The target is a protein from the TACK group of archaea, annotated as DNA polymerase III subunit beta; the sequence used may be just one domain. Its site spans helices, strands and loops, and mixes charged side chains with hydrophobic ones.

Target sequence: MFSEKLRKLSIPEEIIEALTQFTENLKKNFSDAEVYLFGSYARGTWLKDSDVDLIVVSKSFGGLSIGERARKVRPLAPKNIAFELLIYTPEEFQKLKGRSIVLSDASEYWIRLL

The binder is an antibody Fv, starting from: VH: EVQLVESGGGLIQPGGSLRLSCVVSGFDFDYNVFSWIRQAPGKGLEWVSVIQIIDLTDYADSVKGRFTISRDSSQNTLYLQMNSLRAEDTAVYYCARGGPRFDAWGQGTLVTVSS VL: DIQMTQSPSPLSASVGDRVTITCQASQDVSDYLNWYQQKPGKAPKLLIHDAKYLEAGVPSRFSGSGSGTDFTFTISSLQPEDIATYYCQQDGSDHLTFGGGTKVEIK

Here is the predicted structure of the unmutated complex.
Amino acid sequence: MFSEKLRKLSIPEEIIEALTQFTENLKKNFSDAEVYLFGSYARGTWLKDSDVDLIVVSKSFGGLSIGERARKVRPLAPKNIAFELLIYTPEEFQKLKGRSIVLSDASEYWIRLL
Amino acid sequence: EVQLVESGGGLIQPGGSLRLSCVVSGFDFDYNVFSWIRQAPGKGLEWVSVIQIIDLTDYADSVKGRFTISRDSSQNTLYLQMNSLRAEDTAVYYCARGGPRFDAWGQGTLVTVSS
Amino acid sequence: DIQMTQSPSPLSASVGDRVTITCQASQDVSDYLNWYQQKPGKAPKLLIHDAKYLEAGVPSRFSGSGSGTDFTFTISSLQPEDIATYYCQQDGSDHLTFGGGTKVEIK
């Protein structure tokens, strides 16, 4: 369970609870969903106003625009915590891991939540 | 302190090109989404373009094929390359953190496209 | 693209008045509606996200409500520093669109 790992990184309990609820909601709506935490929260460098940076992966996003994907995922996220969502198909995610400097760097430290 | 500072605006003839810059400070550049939004004199706001963390981009139909958004993480700078400029591109151009919502804005740079 | 229609524009009111601005989307945008304040010569400032949630530091006299296609922005007691143009913006589609703006003036 990721909650104990996140507590060891001193991530605030309110963030851990939000991530738990989000991943539970995602699994109910997208059975193949994968979720990765990256950015400052995953590196332990977060500040009070830091976004919670997440990657969401599912085959269900195939053929959908970026906005259509956001419309399916954002209702599952908390409204009072700034989640930054990157939403991909597995094929896109695999391709971008090899091509994007940001994703390649993040892959060295990201935390899989689902 | 969060700051976004645009530059590169000016007067240009129709058909010309300009490159706008936006220097960013006070937050993590690499893990944020950025947009350009413009405002024609005396008019409302119009979203122009977005660049995502992994450099996936999108554009308003009115500028697609003519404008290119990009970034340089080593310089904490967002760019907008504007080609084949038209009179209707005359506006103050803002860079902003965000897309879908814009929670930090620069003060804008004026682009005037006129004969 | 989803078209956003704001009314009234312009709007004149006295200090202390309750001010109400409406925004109508051409398609259902759920609660993906944001409100911005733009003072003359300045960049816009985000006040409200997701129809009703105030950004940090925004005074409680500002509020928002609505969902679907019909949204309302309210200033419960207009102050002199609230002179500005207010914009709604939908973010429920790829191509984000703004309303035409409502200029609020003190009469």

Heavy-chain residues are prefixed H: and light-chain residues L:, numbered sequentially along each chain rather than by an antibody scheme. Unprefixed residues belong to the target. Every structure and binding outcome here is computed, not measured. Each design is built on the baseline, the best design so far, and compared with it.

Serine in place of L:Tyr32, in CDR-L1, is predicted to decrease affinity for the target. The tyrosine lies against Arg74, whereas the serine variant cannot be placed reliably. An aromatic ring offers arginine a broad surface, which serine is probably too small to replace. The tyrosine stays.

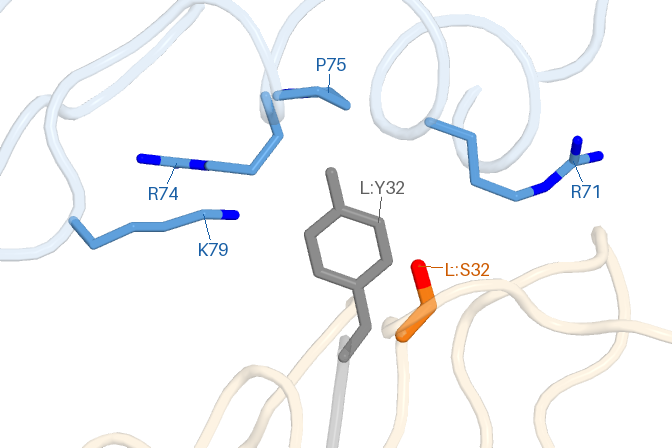
Serine in place of L:Tyr32 near Arg71, Arg74, Pro75 and Lys79, with the old side chain gray, the new one orange and target residues blue. These views use one predicted model apiece and draw its polar contacts as dashes; the text counts only contacts that most of the models share.

Alanine in place of L:Asp31, one position earlier, gives a predicted loss in affinity. The aspartate forms a salt bridge with Lys79. Alanine has no charge to offer, which may be why the modelled complex becomes uncertain. The change is dropped.

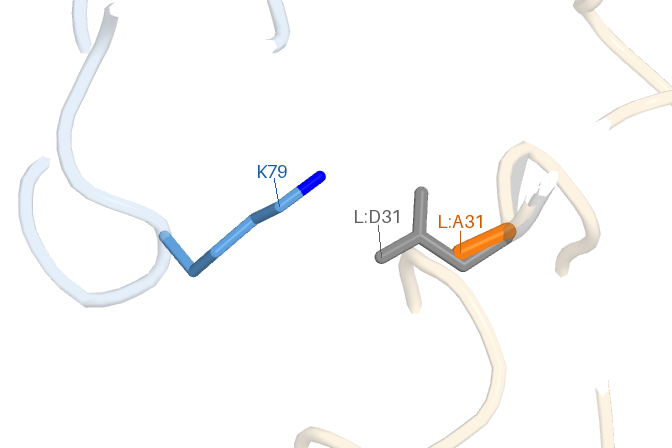
Alanine in place of L:Asp31 beside Lys79, laid onto the baseline pose.

For serine in place of L:Asp91, in CDR-L3, the computed verdict is destabilizing for binding. The aspartate holds Arg74 through a salt bridge and a backbone hydrogen bond. With serine no dependable pose emerges, suggesting that the negative charge matters. The baseline stands.

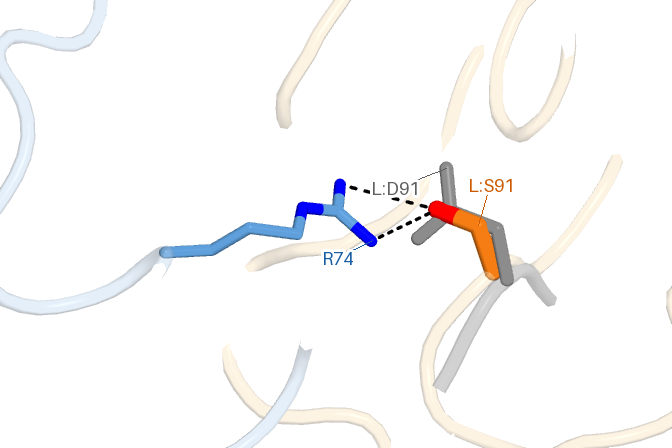
Serine in place of L:Asp91, shown with Arg74.

Tryptophan in place of L:Leu96, also in CDR-L3, boosts predicted affinity. Neither side chain touches the target consistently, although L:Tyr53 gains contact with Asn80. The larger ring might brace the neighboring loops, but the contacts do not explain the result. This design becomes the baseline.

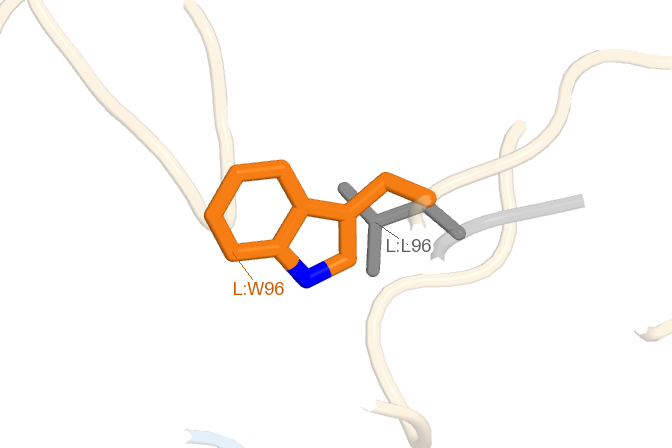
Tryptophan in place of L:Leu96, with no target residue close enough to draw.

With serine in place of H:Tyr31 (CDR-H1) and histidine in place of L:Asp31, predicted affinity is lower than the baseline's. The tyrosine rests against Phe38, Val102, Ala106 and Tyr109 and hydrogen-bonds to Asp105 and the Ala106 backbone; serine only grazes Ser100 and Val102. Histidine still touches Lys79, but without a salt bridge. The pose shifts, and H:Asp28 loses its pairing with Arg43. Either change could be responsible, and neither is kept.

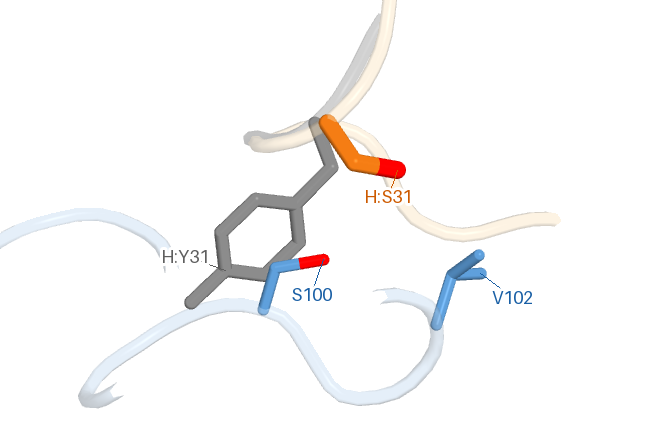
Serine in place of H:Tyr31 near Ser100 and Val102, with the old binder laid onto the new pose.

Histidine in place of L:Tyr32 is predicted to decrease affinity sharply. In this baseline the tyrosine lies against both Arg71 and Arg74, and the histidine variant has no reliable pose. Taken with the serine result, this suggests that the arginines need tyrosine's larger, electron-rich ring, so it remains.

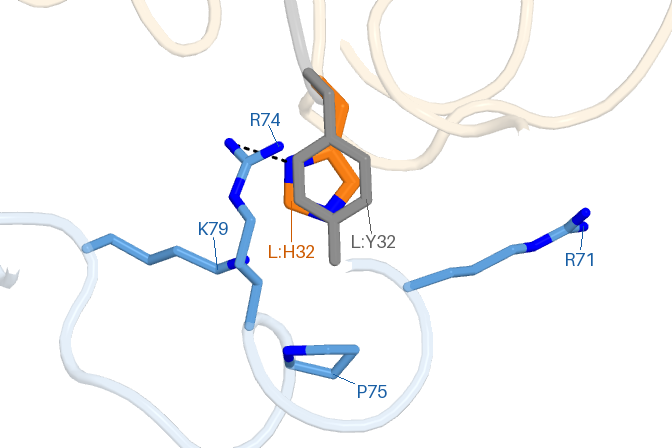
Histidine in place of L:Tyr32 among Arg71, Arg74, Pro75 and Lys79.

Methionine in place of L:Asp94, in CDR-L3, brings a large predicted loss in affinity. The aspartate hydrogen-bonds to Ser65 and the backbone of Gly67, as short polar side chains often do at the start of a helix. Methionine is poorly suited to that role, and the binder's placement becomes uncertain. The change is discarded.

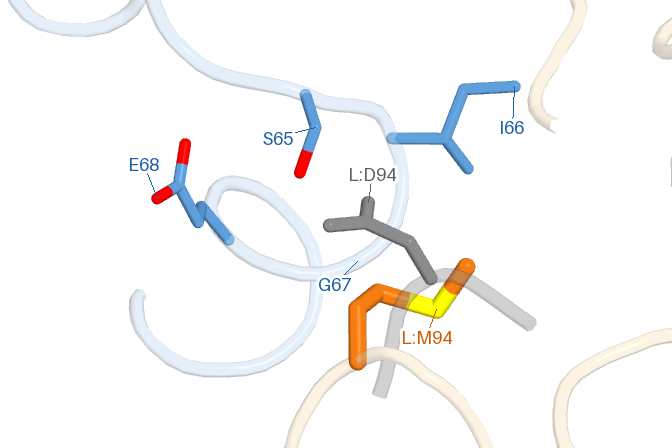
Methionine in place of L:Asp94 beside Ser65, Ile66, Gly67 and Glu68.

Serine in place of L:Asp50, in CDR-L2, is computed to destabilize binding. The aspartate forms a salt bridge with Arg74 and contacts Lys79, while serine merely brushes Lys79. H:Val50 gains contact with Ile66, but that apparently cannot make up for the lost charge pair. The aspartate is retained.

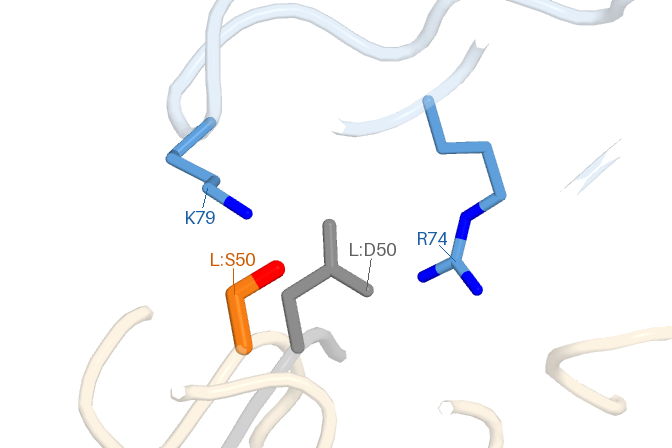
Serine in place of L:Asp50, shown with Arg74 and Lys79.

Glutamate in place of L:Asp94 compromises predicted affinity. The charge is the same, yet the hydrogen bonds to Ser65 and Gly67 disappear and no lasting contact replaces them. The extra methylene probably puts the carboxylate out of position, so length seems to matter as well as polarity. The baseline is unchanged.

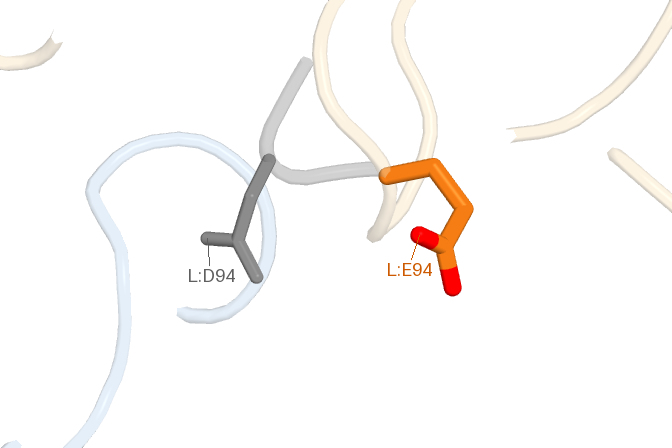
Glutamate in place of L:Asp94, with the old binder laid onto the new pose and no target residue close enough to draw.

With valine in place of H:Gln52, in CDR-H2, predicted affinity falls below the baseline's. Glutamine only skims Ile66 and Leu86, whereas valine packs against Ile66 and Tyr88. Some other contacts form, but H:Ile53 loses Leu86, H:Ile54 loses Tyr88, and L:Gly92 loses its backbone hydrogen bond to Arg71. The local packing seems to come at a cost elsewhere, and valine is dropped.

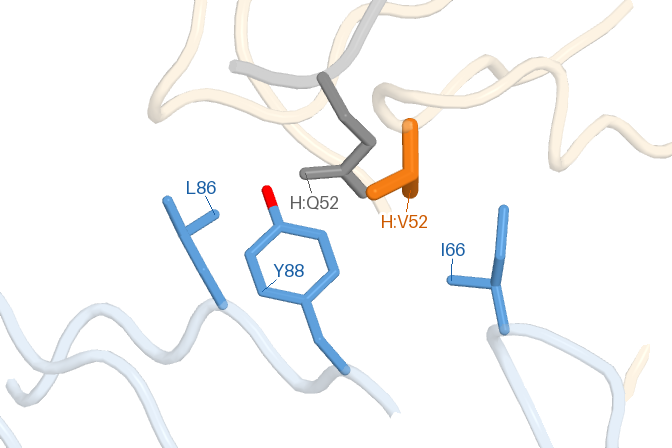
Valine in place of H:Gln52 near Ile66, Leu86 and Tyr88.

Leucine in place of H:Ile54 (CDR-H2), together with valine in place of L:Tyr53 (CDR-L2), is predicted to decrease affinity. The isoleucine sits against Tyr88 and Leu96, while leucine meets the charged Glu92 instead. The tyrosine covers Lys79 and Asn80, but valine hardly reaches Lys79. The H:Asp28 salt bridge to Arg43 also goes. The effects cannot be separated, and neither change is carried forward.

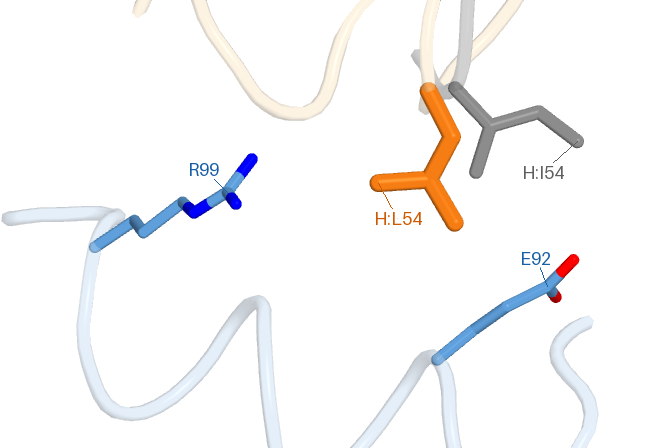
Leucine in place of H:Ile54 near Glu92 and Arg99, with the old binder laid onto the new pose.

Proline in place of H:Ile53, in CDR-H2, gives a large predicted gain in affinity. Isoleucine contacts Phe38, Leu86 and Tyr88, and proline keeps only Leu86. Nearby, however, H:Asp30 trades Val102 for Leu103 and a salt bridge with Arg99, and H:Tyr31 reaches Leu96. Proline restricts the backbone, so it may set the loop in a shape that seats the heavy chain better. This is the new baseline.

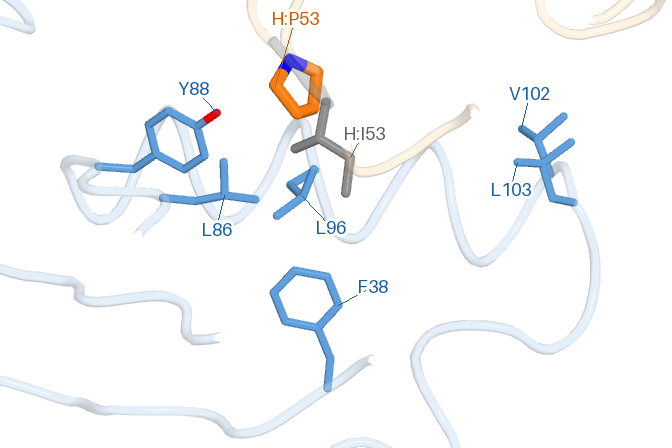
Proline in place of H:Ile53 among Phe38, Leu86, Tyr88, Leu96, Val102 and Leu103.

Asparagine in place of L:Tyr53 comes out about neutral for predicted binding. The ring's packing on Lys79 and Asn80 gives way to a hydrogen bond with the Lys79 backbone. Elsewhere, gains at Lys95, Ala82 and Gly67 appear to balance losses at Arg71 and Lys79. With no clear advantage, the baseline keeps tyrosine.

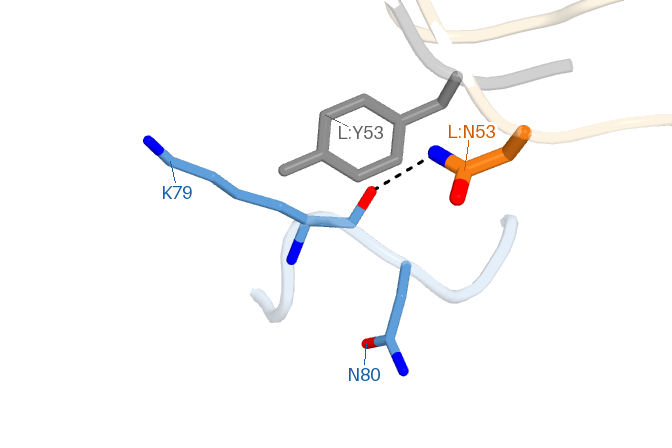
Asparagine in place of L:Tyr53 beside Lys79 and Asn80.

Lysine in place of H:Gln52 severely compromises predicted affinity. In this baseline glutamine hydrogen-bonds to Tyr88; lysine lies against Ile66 instead. H:Asp30 and H:Tyr31 move onto Val102, giving up the Arg99, Leu103 and Leu96 contacts that came with proline. Like valine, lysine has no side-chain hydrogen-bond acceptor, and its long, charged side chain may fit badly here. It is not kept.

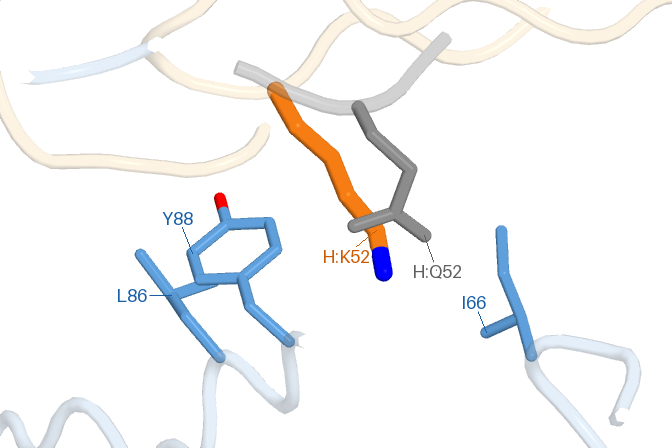
Lysine in place of H:Gln52 near Ile66, Leu86 and Tyr88.

With tyrosine in place of H:Asp28 (CDR-H1) and leucine in place of L:Asp94, predicted affinity is far lower than the baseline's. The salt bridge to Arg43 is lost, and tyrosine finds no steady partner. Leucine touches Gly67 but cannot supply the hydrogen bonds to it or to Ser65. This fits the other changes at L:Asp94, though each change's share is unknown. Both aspartates stay.

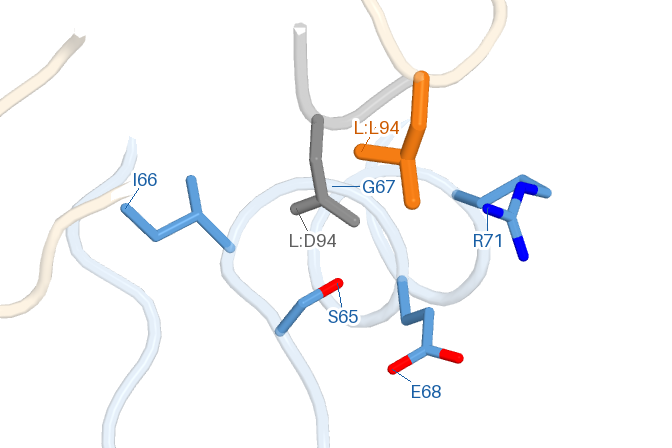
Leucine in place of L:Asp94 beside Ser65, Ile66, Gly67, Glu68 and Arg71.

Aspartate in place of H:Gln52, together with isoleucine in place of H:Leu56, both in CDR-H2, is predicted to increase affinity. Aspartate preserves the hydrogen bond to Tyr88 and also packs against it. Where leucine only grazes Ile66 and Glu92, isoleucine settles against both and against Tyr88. H:Tyr31 gains a hydrogen bond to Asp105, while H:Asp30 and H:Ser73 release Arg99 and H:Arg101 loses a salt bridge with Glu84. A closer fit around Tyr88 plausibly outweighs these losses, though neither change can be credited alone. Both are carried forward.

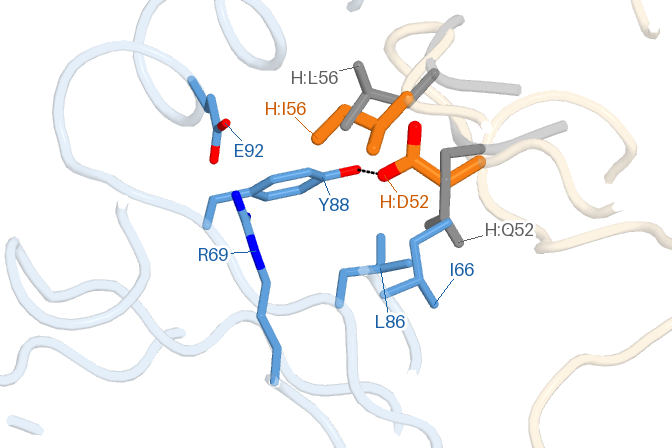
Aspartate in place of H:Gln52 and isoleucine in place of H:Leu56, with Ile66, Arg69, Leu86, Tyr88 and Glu92.

The best design overall thus carries L:Trp96, H:Pro53, H:Asp52 and H:Ile56. Its interface is modelled with confidence, and it is predicted to bind far better than the starting antibody.

Final sequence: VH: EVQLVESGGGLIQPGGSLRLSCVVSGFDFDYNVFSWIRQAPGKGLEWVSVIDPIDITDYADSVKGRFTISRDSSQNTLYLQMNSLRAEDTAVYYCARGGPRFDAWGQGTLVTVSS VL: DIQMTQSPSPLSASVGDRVTITCQASQDVSDYLNWYQQKPGKAPKLLIHDAKYLEAGVPSRFSGSGSGTDFTFTISSLQPEDIATYYCQQDGSDHWTFGGGTKVEIK

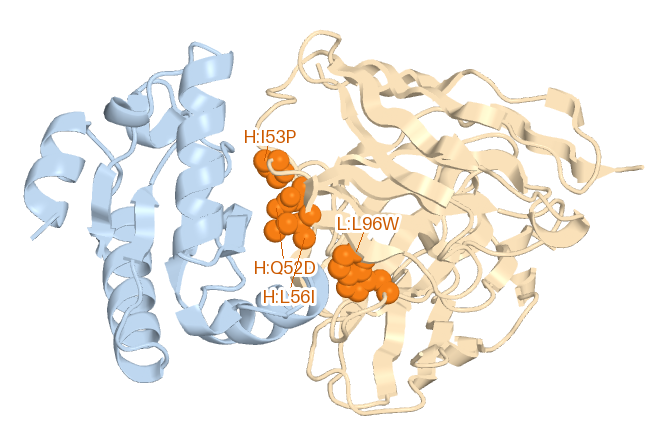
The final complex, with the target pale blue, the binder pale orange and the changed side chains as orange spheres.

On the target's basic patch of Arg71, Arg74 and Lys79, the predictions favor aspartates at L:31, L:50 and L:91 and tyrosine at L:32. They also favor aspartate at L:94 over longer or nonpolar residues, although in the final model it sits near the like-charged Glu68 without its earlier hydrogen bonds. Tryptophan is preferred to leucine at L:96, where it ends up against Gly67. L:53 tolerates tyrosine or asparagine.

Around Ile66, Leu86, Tyr88 and Leu96, the predictions favor proline at H:53 and a hydrogen-bond acceptor at H:52, with aspartate there paired with isoleucine at H:56. H:Ile54 and H:Tyr31 supply much of the remaining packing, though they are only tested alongside other changes. The changes to avoid are those that remove acids facing the basic patch, shrink the ring at L:32, or put valine or lysine at H:52.